The site on the Tir chaperone protein (CesT) from an unclassified Variovorax posed a mixed chemical problem: tyrosines and aliphatic side chains lay among acidic ones, so a binder had to cover greasy surface while accommodating the charges around it.

The target sequence: MNQEHFKEICEATAFALGHEPLLDDGRYSFSIDNVEVVLAFDATHDPDSIACYIDLGVVSPDDKARVCEQLLELNLKEHSAYGGGYAFDIGMSRAIFCTHLLDADVLDGEYIADALRTHVENTEAARRMVADPLDCEASPLEEGGDLFMAAMA

The starting minibinder: MKKQLKKIFEKIAEKYSDLDPEDKEFLKNLYKDVLKEKGLSDPNAVLLFLYLFHRRKERKKEEKR

A model of the two together, with the target as the first chain:
Amino acid sequence: MNQEHFKEICEATAFALGHEPLLDDGRYSFSIDNVEVVLAFDATHDPDSIACYIDLGVVSPDDKARVCEQLLELNLKEHSAYGGGYAFDIGMSRAIFCTHLLDADVLDGEYIADALRTHVENTEAARRMVADPLDCEASPLEEGGDLFMAAMA
Amino acid sequence: MKKQLKKIFEKIAEKYSDLDPEDKEFLKNLYKDVLKEKGLSDPNAVLLFLYLFHRRKERKKEEKR
């Protein structure tokens, strides 16, 4: 795949999402359910895939350590990330999900639009954790571990 | 969505039609396993398939070195 093909794919994806085509040769950005998604292509280093970045939101300084720890835990547990990973952008103080669309030349704009919607959906829990990290610490499994409370009854 | 995903899988099969018989058998089994888990109405079917296929390709390249 080359830069011209990447442009064609991104224009088809924008059309499928109901967006106007972008005039940027290197990167294309989309808003899906108010989530920023960026597609990028590096013909030199990764000519067969499209890089995909999904925004998870700004991380406050007070929450940074806790959020980054939880992002690392997600990386450990989440095989459904399809080879992607959660990351923290120090310069922007934003959490992001980084992945790739492999074999992009067999894909089309309709499928890529659906794949991006799927990635936005699959990262919603992480986005909620970034927005309110204290609520995400309470899980049903941790509540189900009330052996101490049962013993003290 | 089923027709769309079937078309994508057909393009994948065409792209990799020159694989040796062992690798083709792997792809057939992977396809069956992915569809059993995800179905043809879930875009994750293609995402998972390509991820697992490319992961196997990388492991085989390392073993031959």
């Amino acid at each position: 795949m080359n830069q011209e093909h990447f442009k064609e794919i991104c224009e088809a994806t924008a059309f499928a999402l109901g967006h106007e085509p972008l005039l940027d040769d290197g990167r294309y950005s989309f808003s899906i359910d108010n989530v920023e998604v960026v597609l990028a292509f590096d013909a030199t280093h990764d000519p067969d895939s499209i890089a995909c970045y999904i925004d998870l939101g700004v991380v406050s300084p007070d929450d940074k350590a806790r959020v980054c720890e939880q992002l690392l835990e997600l990386n450990l547990k989440e095989h459904s990330a399809y080879g992607g990973g959660y990351a923290f952008d120090i310069g922007m103080s934003r959490a992001i999900f980084c992945t790739h669309l492999l074999d992009a030349d067999v894909l089309d704009g309709e499928y890529i639009a659906d794949a991006l919607r799927t990635h936005v959906e699959n990262t919603e829990a992480a986005r909620r954790m970034v927005a309110d990290p204290l609520d995400c610490e309470a899980s049903p499994l941790e509540e189900g571990g009330d052996l101490f409370m049962a013993a003290m009854a | 969505m089923k027709k769309q995903l079937k078309k994508i899988f057909e393009k994948i099969a065409e792209k990799y039609s020159d694989l040796d018989p062992e690798d083709k058998e792997f792809l057939k089994n992977l396809y069956k396993d992915v569809l059993k888990e995800k179905g043809l109405s879930d875009p994750n079917a293609v995402l998972l398939f390509l991820y697992l296929f490319h992961r196997r390709k990388e492991r085989k390249k390392e073993e031959k070195r």

All structures and outcomes here were computed rather than measured, with each mutation's effect inferred from a predicted interface. Mutations were made only in the binder, always on the best design so far, which I'll call the working design. The binder had 65 residues, so higher numbers belong to the target.

At the start, binder helix 1 ran along target Tyr111 and Val106 toward Asp103 and Asp105, while helix 3 covered Tyr82, Leu102, Tyr111 and His119.

Following I12F and P43L in the first round, the complex showed severely impaired predicted binding. Binder Ile12 had rested on target Val106, while Pro43 lay against Asp114 and made a backbone hydrogen bond to Tyr111. The variant could not be placed reliably, and I couldn't say which mutation was responsible.

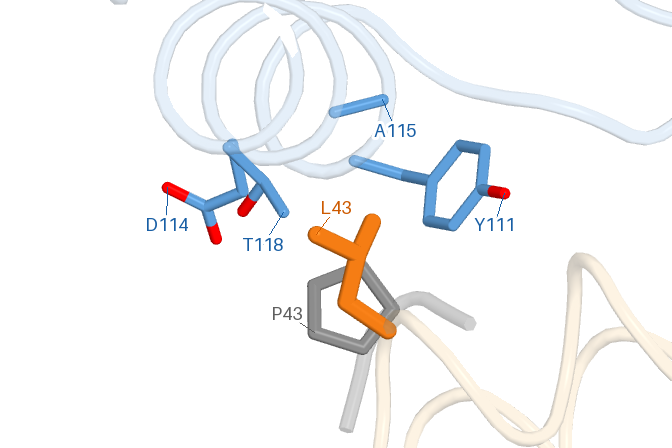
P43L beside target Tyr111, Asp114, Ala115 and Thr118, with the old side chain gray, the new one orange and target residues blue. The close-ups each come from a single predicted structure, whose polar contacts are dashed; a bond that most other predictions lack is treated as absent in the text.

The computed effect of K15F and Y16W on binding was strongly negative. Binder Lys15 had formed salt bridges with target Asp103 and Asp105, and Tyr16 had hydrogen-bonded to Asp103. No convincing complex emerged, plausibly because these acids lost both a positive charge and a hydroxyl partner.

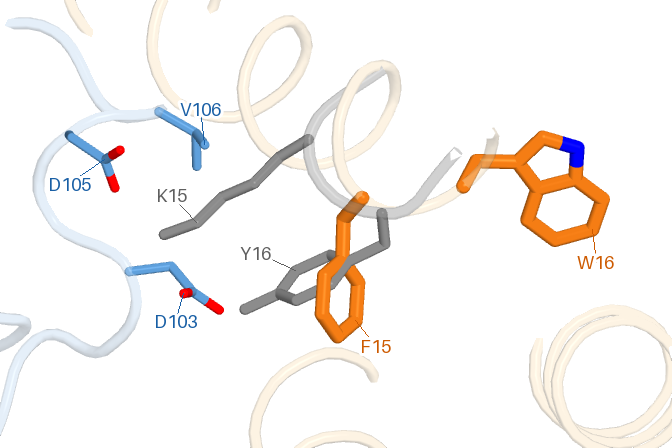
K15F and Y16W laid onto the working design's pose, near target Asp103, Asp105 and Val106.

The binder bearing M1Y and L47I was predicted to stick far worse than the working design. Its Met1 had touched target Asp114, and Leu47 had sat against Tyr82 and His119. Isoleucine branches closer to the backbone and may have fitted poorly, but with two changes and an uncertain pose, that remained a guess.

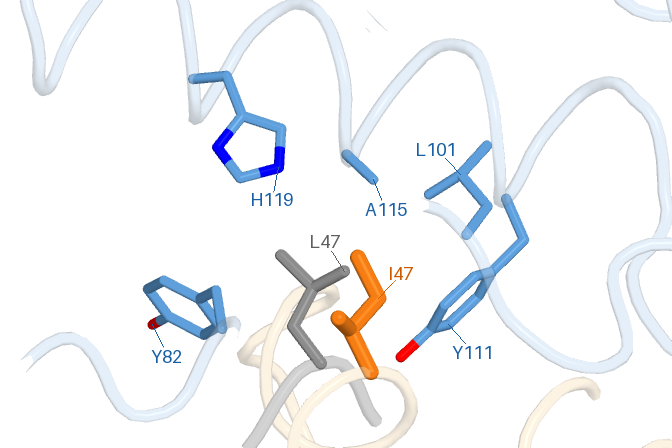
L47I among target Tyr82, Tyr111, Ala115 and His119.

H54M alone rendered the binder much less potent in the prediction, with no dependable placement. Binder His54 had leaned on target Leu102 and Asp103 and hydrogen-bonded to the latter. Methionine offers bulk but no side-chain donor, which suggested that the polar ring mattered.

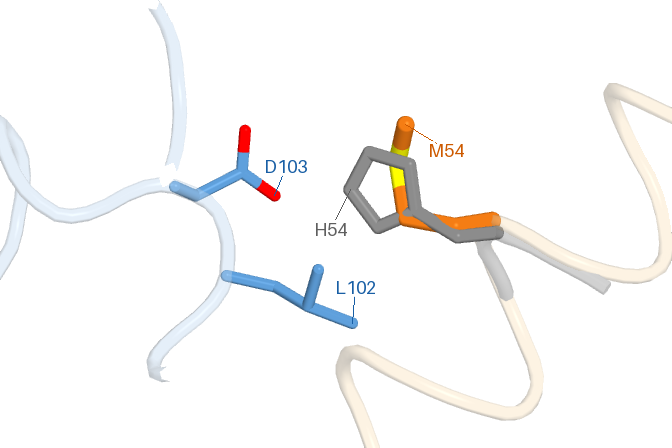
H54M superimposed on the working design's pose, beside target Leu102 and Asp103.

The M1Y-free sequence next received M1L and Y16W, and its affinity was estimated to be far below the working design's. Binder Met1 had contacted target Asp114 and Tyr16 had bonded to Asp103; their replacements could not be located with confidence. Tryptophan at 16 had now appeared in two large losses, casting suspicion on it without isolating it.

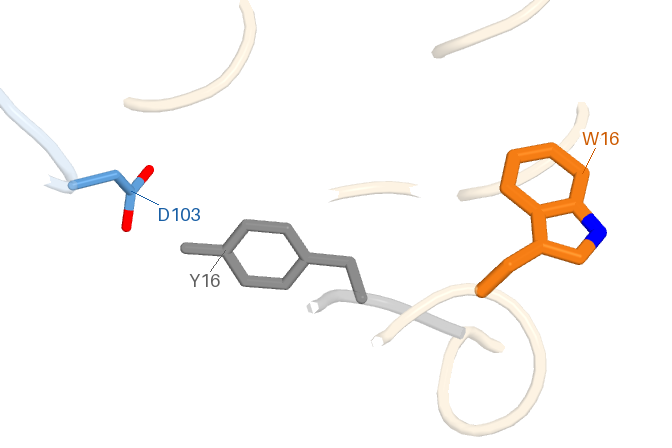
Y16W overlaid on the working design's pose, next to target Asp103.

Following V46R, modelled binding was badly impaired. Binder Val46 had nestled against target Tyr111, and the variant found no trustworthy pose. Despite the acids nearby, a long, charged side chain probably did not suit this compact hydrophobic contact.

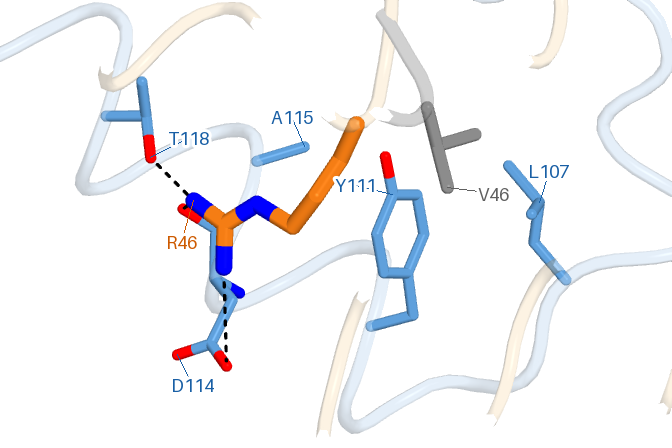
V46R with target Leu107, Tyr111, Asp114 and Ala115.

The predicted effect of Q4R and N44K was positive, and this variant became the working design. Binder Gln4 had lain against target Glu110 and Tyr111; Arg4 kept Tyr111 and formed a salt bridge with Asp114. Lys44 gave up Asn44's hydrogen bond to Tyr82 but packed against both that ring and Thr118.

The pose also shifted: binder Ile12, Leu47 and Tyr51 gained contacts, while Met1 left Asp114 and Leu50 left Asp103. Added positive charge plausibly suited the acidic surface, though neither mutation could claim the gain alone.

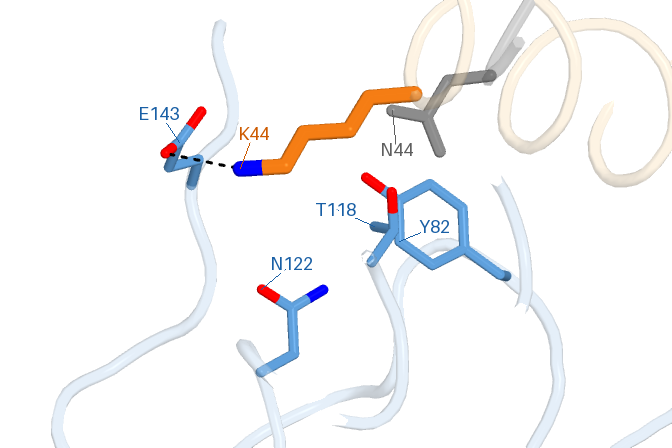
N44K near target Tyr82, Thr118, Asn122 and Glu143.

The binder bearing L47Q was expected to stick worse than the new working design. Its Leu47 had fitted among target Tyr82, Tyr111, Ala115 and Thr118, whereas glutamine only grazed the two tyrosines, Ala115 and His119. An amide seemed a poor substitute for hydrocarbon here.

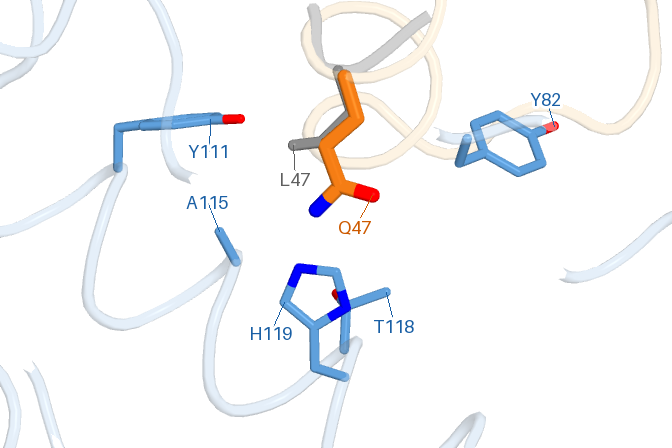
L47Q surrounded by target Tyr82, Tyr111, Ala115, Thr118 and His119.

V46G and H54S together lowered the binder's predicted potency. Gly46 scarcely reached target Tyr111, where valine had packed, and Ser54 merely brushed Leu102, without histidine's hydrogen bond to Asp103. New contacts, including a salt bridge from binder Lys57 to Asp103, apparently did not make up for the shortened side chains.

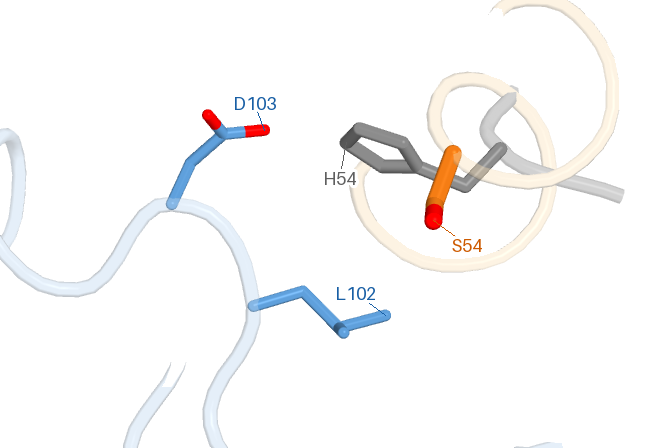
H54S beside target Leu102 and Asp103.

The P43V variant's affinity was estimated to be higher than the working design's, and the mutation was kept. Binder Pro43 had by then touched only target Asp114, while valine reached Tyr111 and Ala115 too. The broader nonpolar contact probably helped, even though binder Leu47 let go of Ala115.

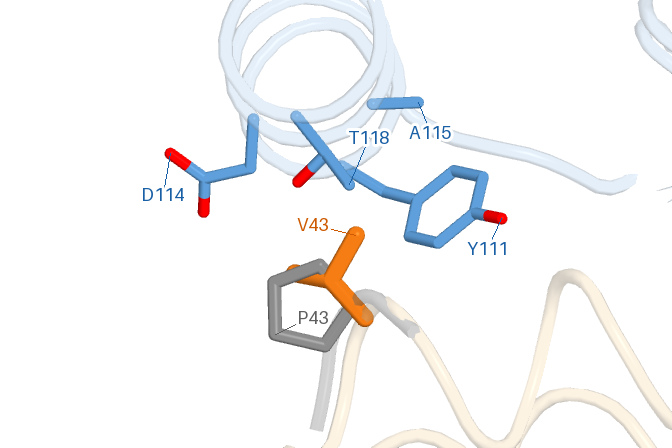
P43V with target Tyr111, Asp114, Ala115 and Thr118.

Following L35K and K38P, the complex showed improved predicted binding, and both were carried forward. Neither binder position, in helix 2 and the following loop, held a lasting target contact before or after. Binder Lys15 gained a salt bridge with the target's Asp48, perhaps through a small adjustment of the fold, but local contacts did not explain the result.

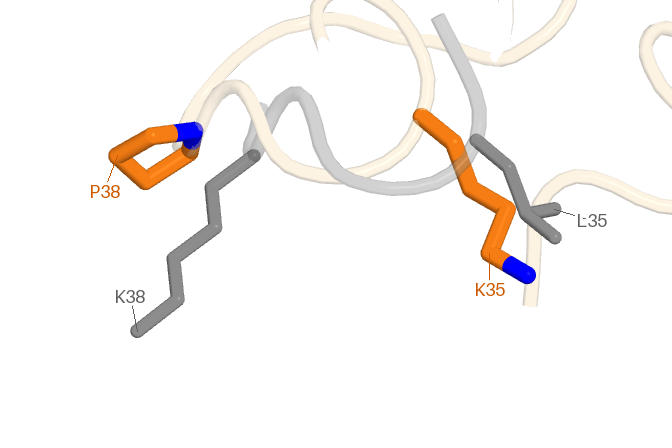
L35K and K38P, with no target residue close enough to be drawn.

The computed effect of L40F and L52S was strongly negative. Old and new side chains alike made no persistent contact with the target. Elsewhere, binder Leu47 lost target His119 and Leu48 picked up Ala81, which seemed too little to explain the drop; the binder's own packing may have suffered.

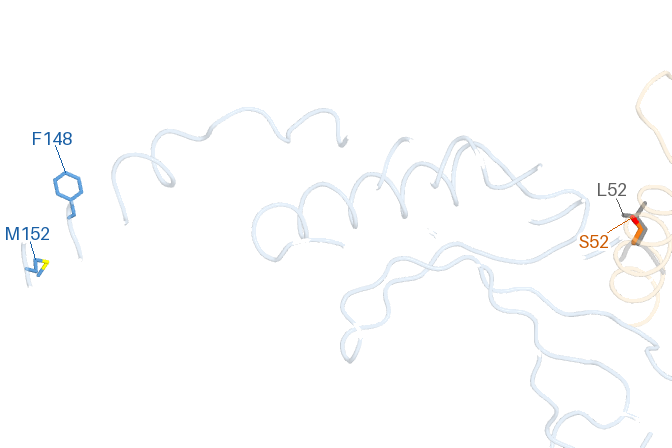
L52S near target Phe148 and Met152.

The binder bearing L48Y and L52I was predicted to hold on less well than the working design. Its Leu48 had packed against target Tyr82 and Phe148. Tyrosine kept Tyr82, traded Phe148 for Ala81 and Met149, and hydrogen-bonded to the Met149 backbone, while position 52 stayed out of the interface. Losing Phe148, or binder Ile12's contact with Val106, may have outweighed the gains here and elsewhere.

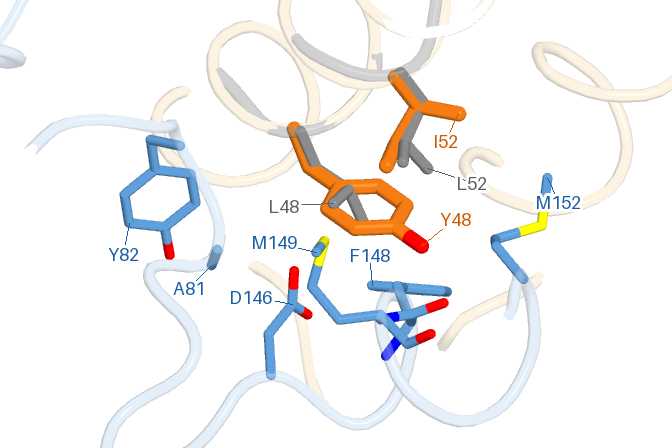
L48Y and L52I with target Ala81, Tyr82, Phe148 and Met149.

K11V and Y51E rendered the modelled binder far less potent and left its placement unresolved. Binder Lys11 had rested on target Val106, and Tyr51 had covered Tyr82 and Gly83. Exchanging an aromatic ring for a carboxylate against an acidic target looked costly, though K11V could also have contributed.

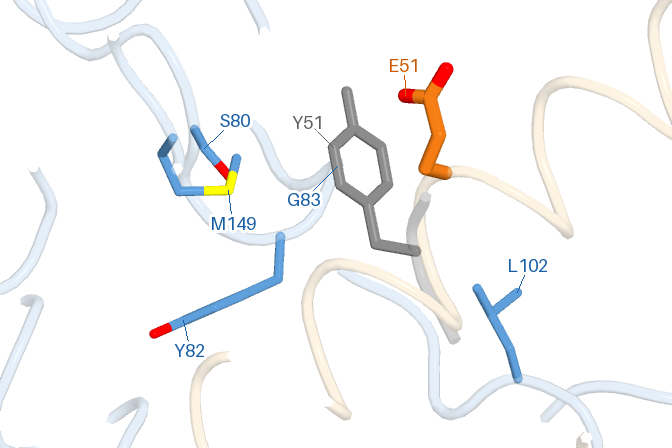
Y51E laid onto the working design's pose, near target Tyr82, Gly83 and Leu102.

With R4Q and L47E, affinity was estimated to be lower than the working design's. Binder Gln4 retained target Tyr111 but lacked arginine's salt bridge to Asp114. Glu47 hydrogen-bonded to His119 in place of leucine's packing against Tyr82, Thr118 and His119, and binder Lys44 lost its packing too. This fitted the earlier hint that position 47 preferred hydrocarbon, although the two mutations were not separated.

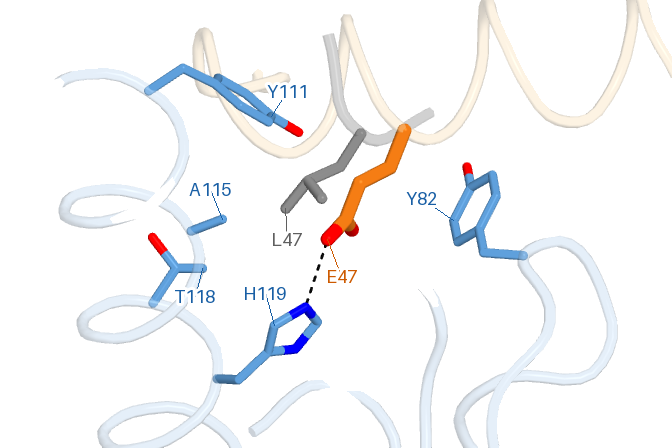
L47E among target Tyr82, Tyr111, Ala115, Thr118 and His119.

Following K15E, predicted binding was severely impaired, and no credible pose remained. Binder Lys15 had paired with the target's Asp48, Asp103 and Asp105. Reversing that one charge most likely turned attraction into repulsion.

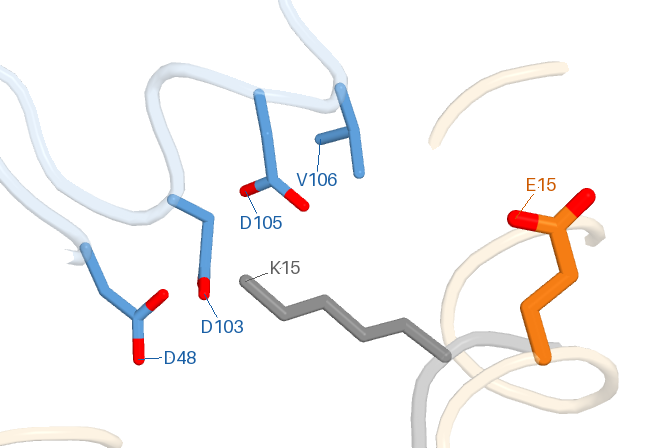
K15E superimposed on the working design's pose, beside target Asp48, Asp103, Asp105 and Val106.

The best design overall carried Q4R, L35K, K38P, P43V and N44K. It was predicted to bind far better than the start, with a confidently modelled interface.

Its sequence: MKKRLKKIFEKIAEKYSDLDPEDKEFLKNLYKDVKKEPGLSDVKAVLLFLYLFHRRKERKKEEKR

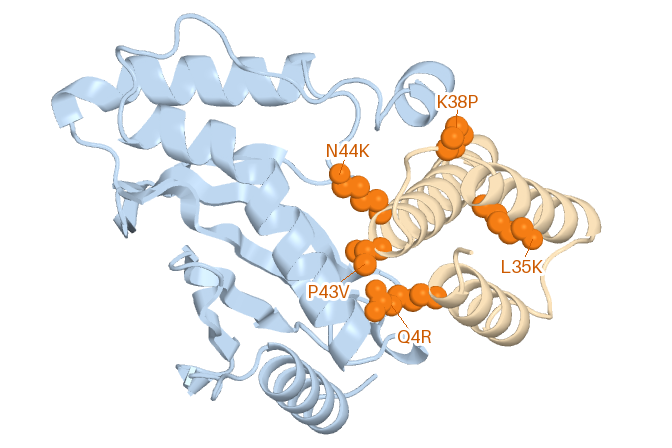
The whole final complex, with the target pale blue, the binder pale orange and side chains that differ from the start as orange spheres.

The predictions favored positive charge and hydrogen-bond donors facing the target's acids. The clearest cases were binder Lys15 at the aspartate cluster and His54 at Asp103. Tyr16 at Asp103, Arg4 at Asp114 and Lys44 along Tyr82 and Thr118 were supported only by paired mutations, as were Lys35 and Pro38 away from the interface.

Along binder helix 3, they favored hydrophobic side chains of modest size: valine at 43 against target Asp114 and Ala115, valine at 46 against Tyr111, and leucine at 47 against Tyr82, Thr118 and His119, with Leu48, Leu50 and Tyr51 completing the face. They argued against an acid at 15, losing the histidine at 54, arginine at 46 and polar groups at 47, and against assuming that positions outside the interface were free to change.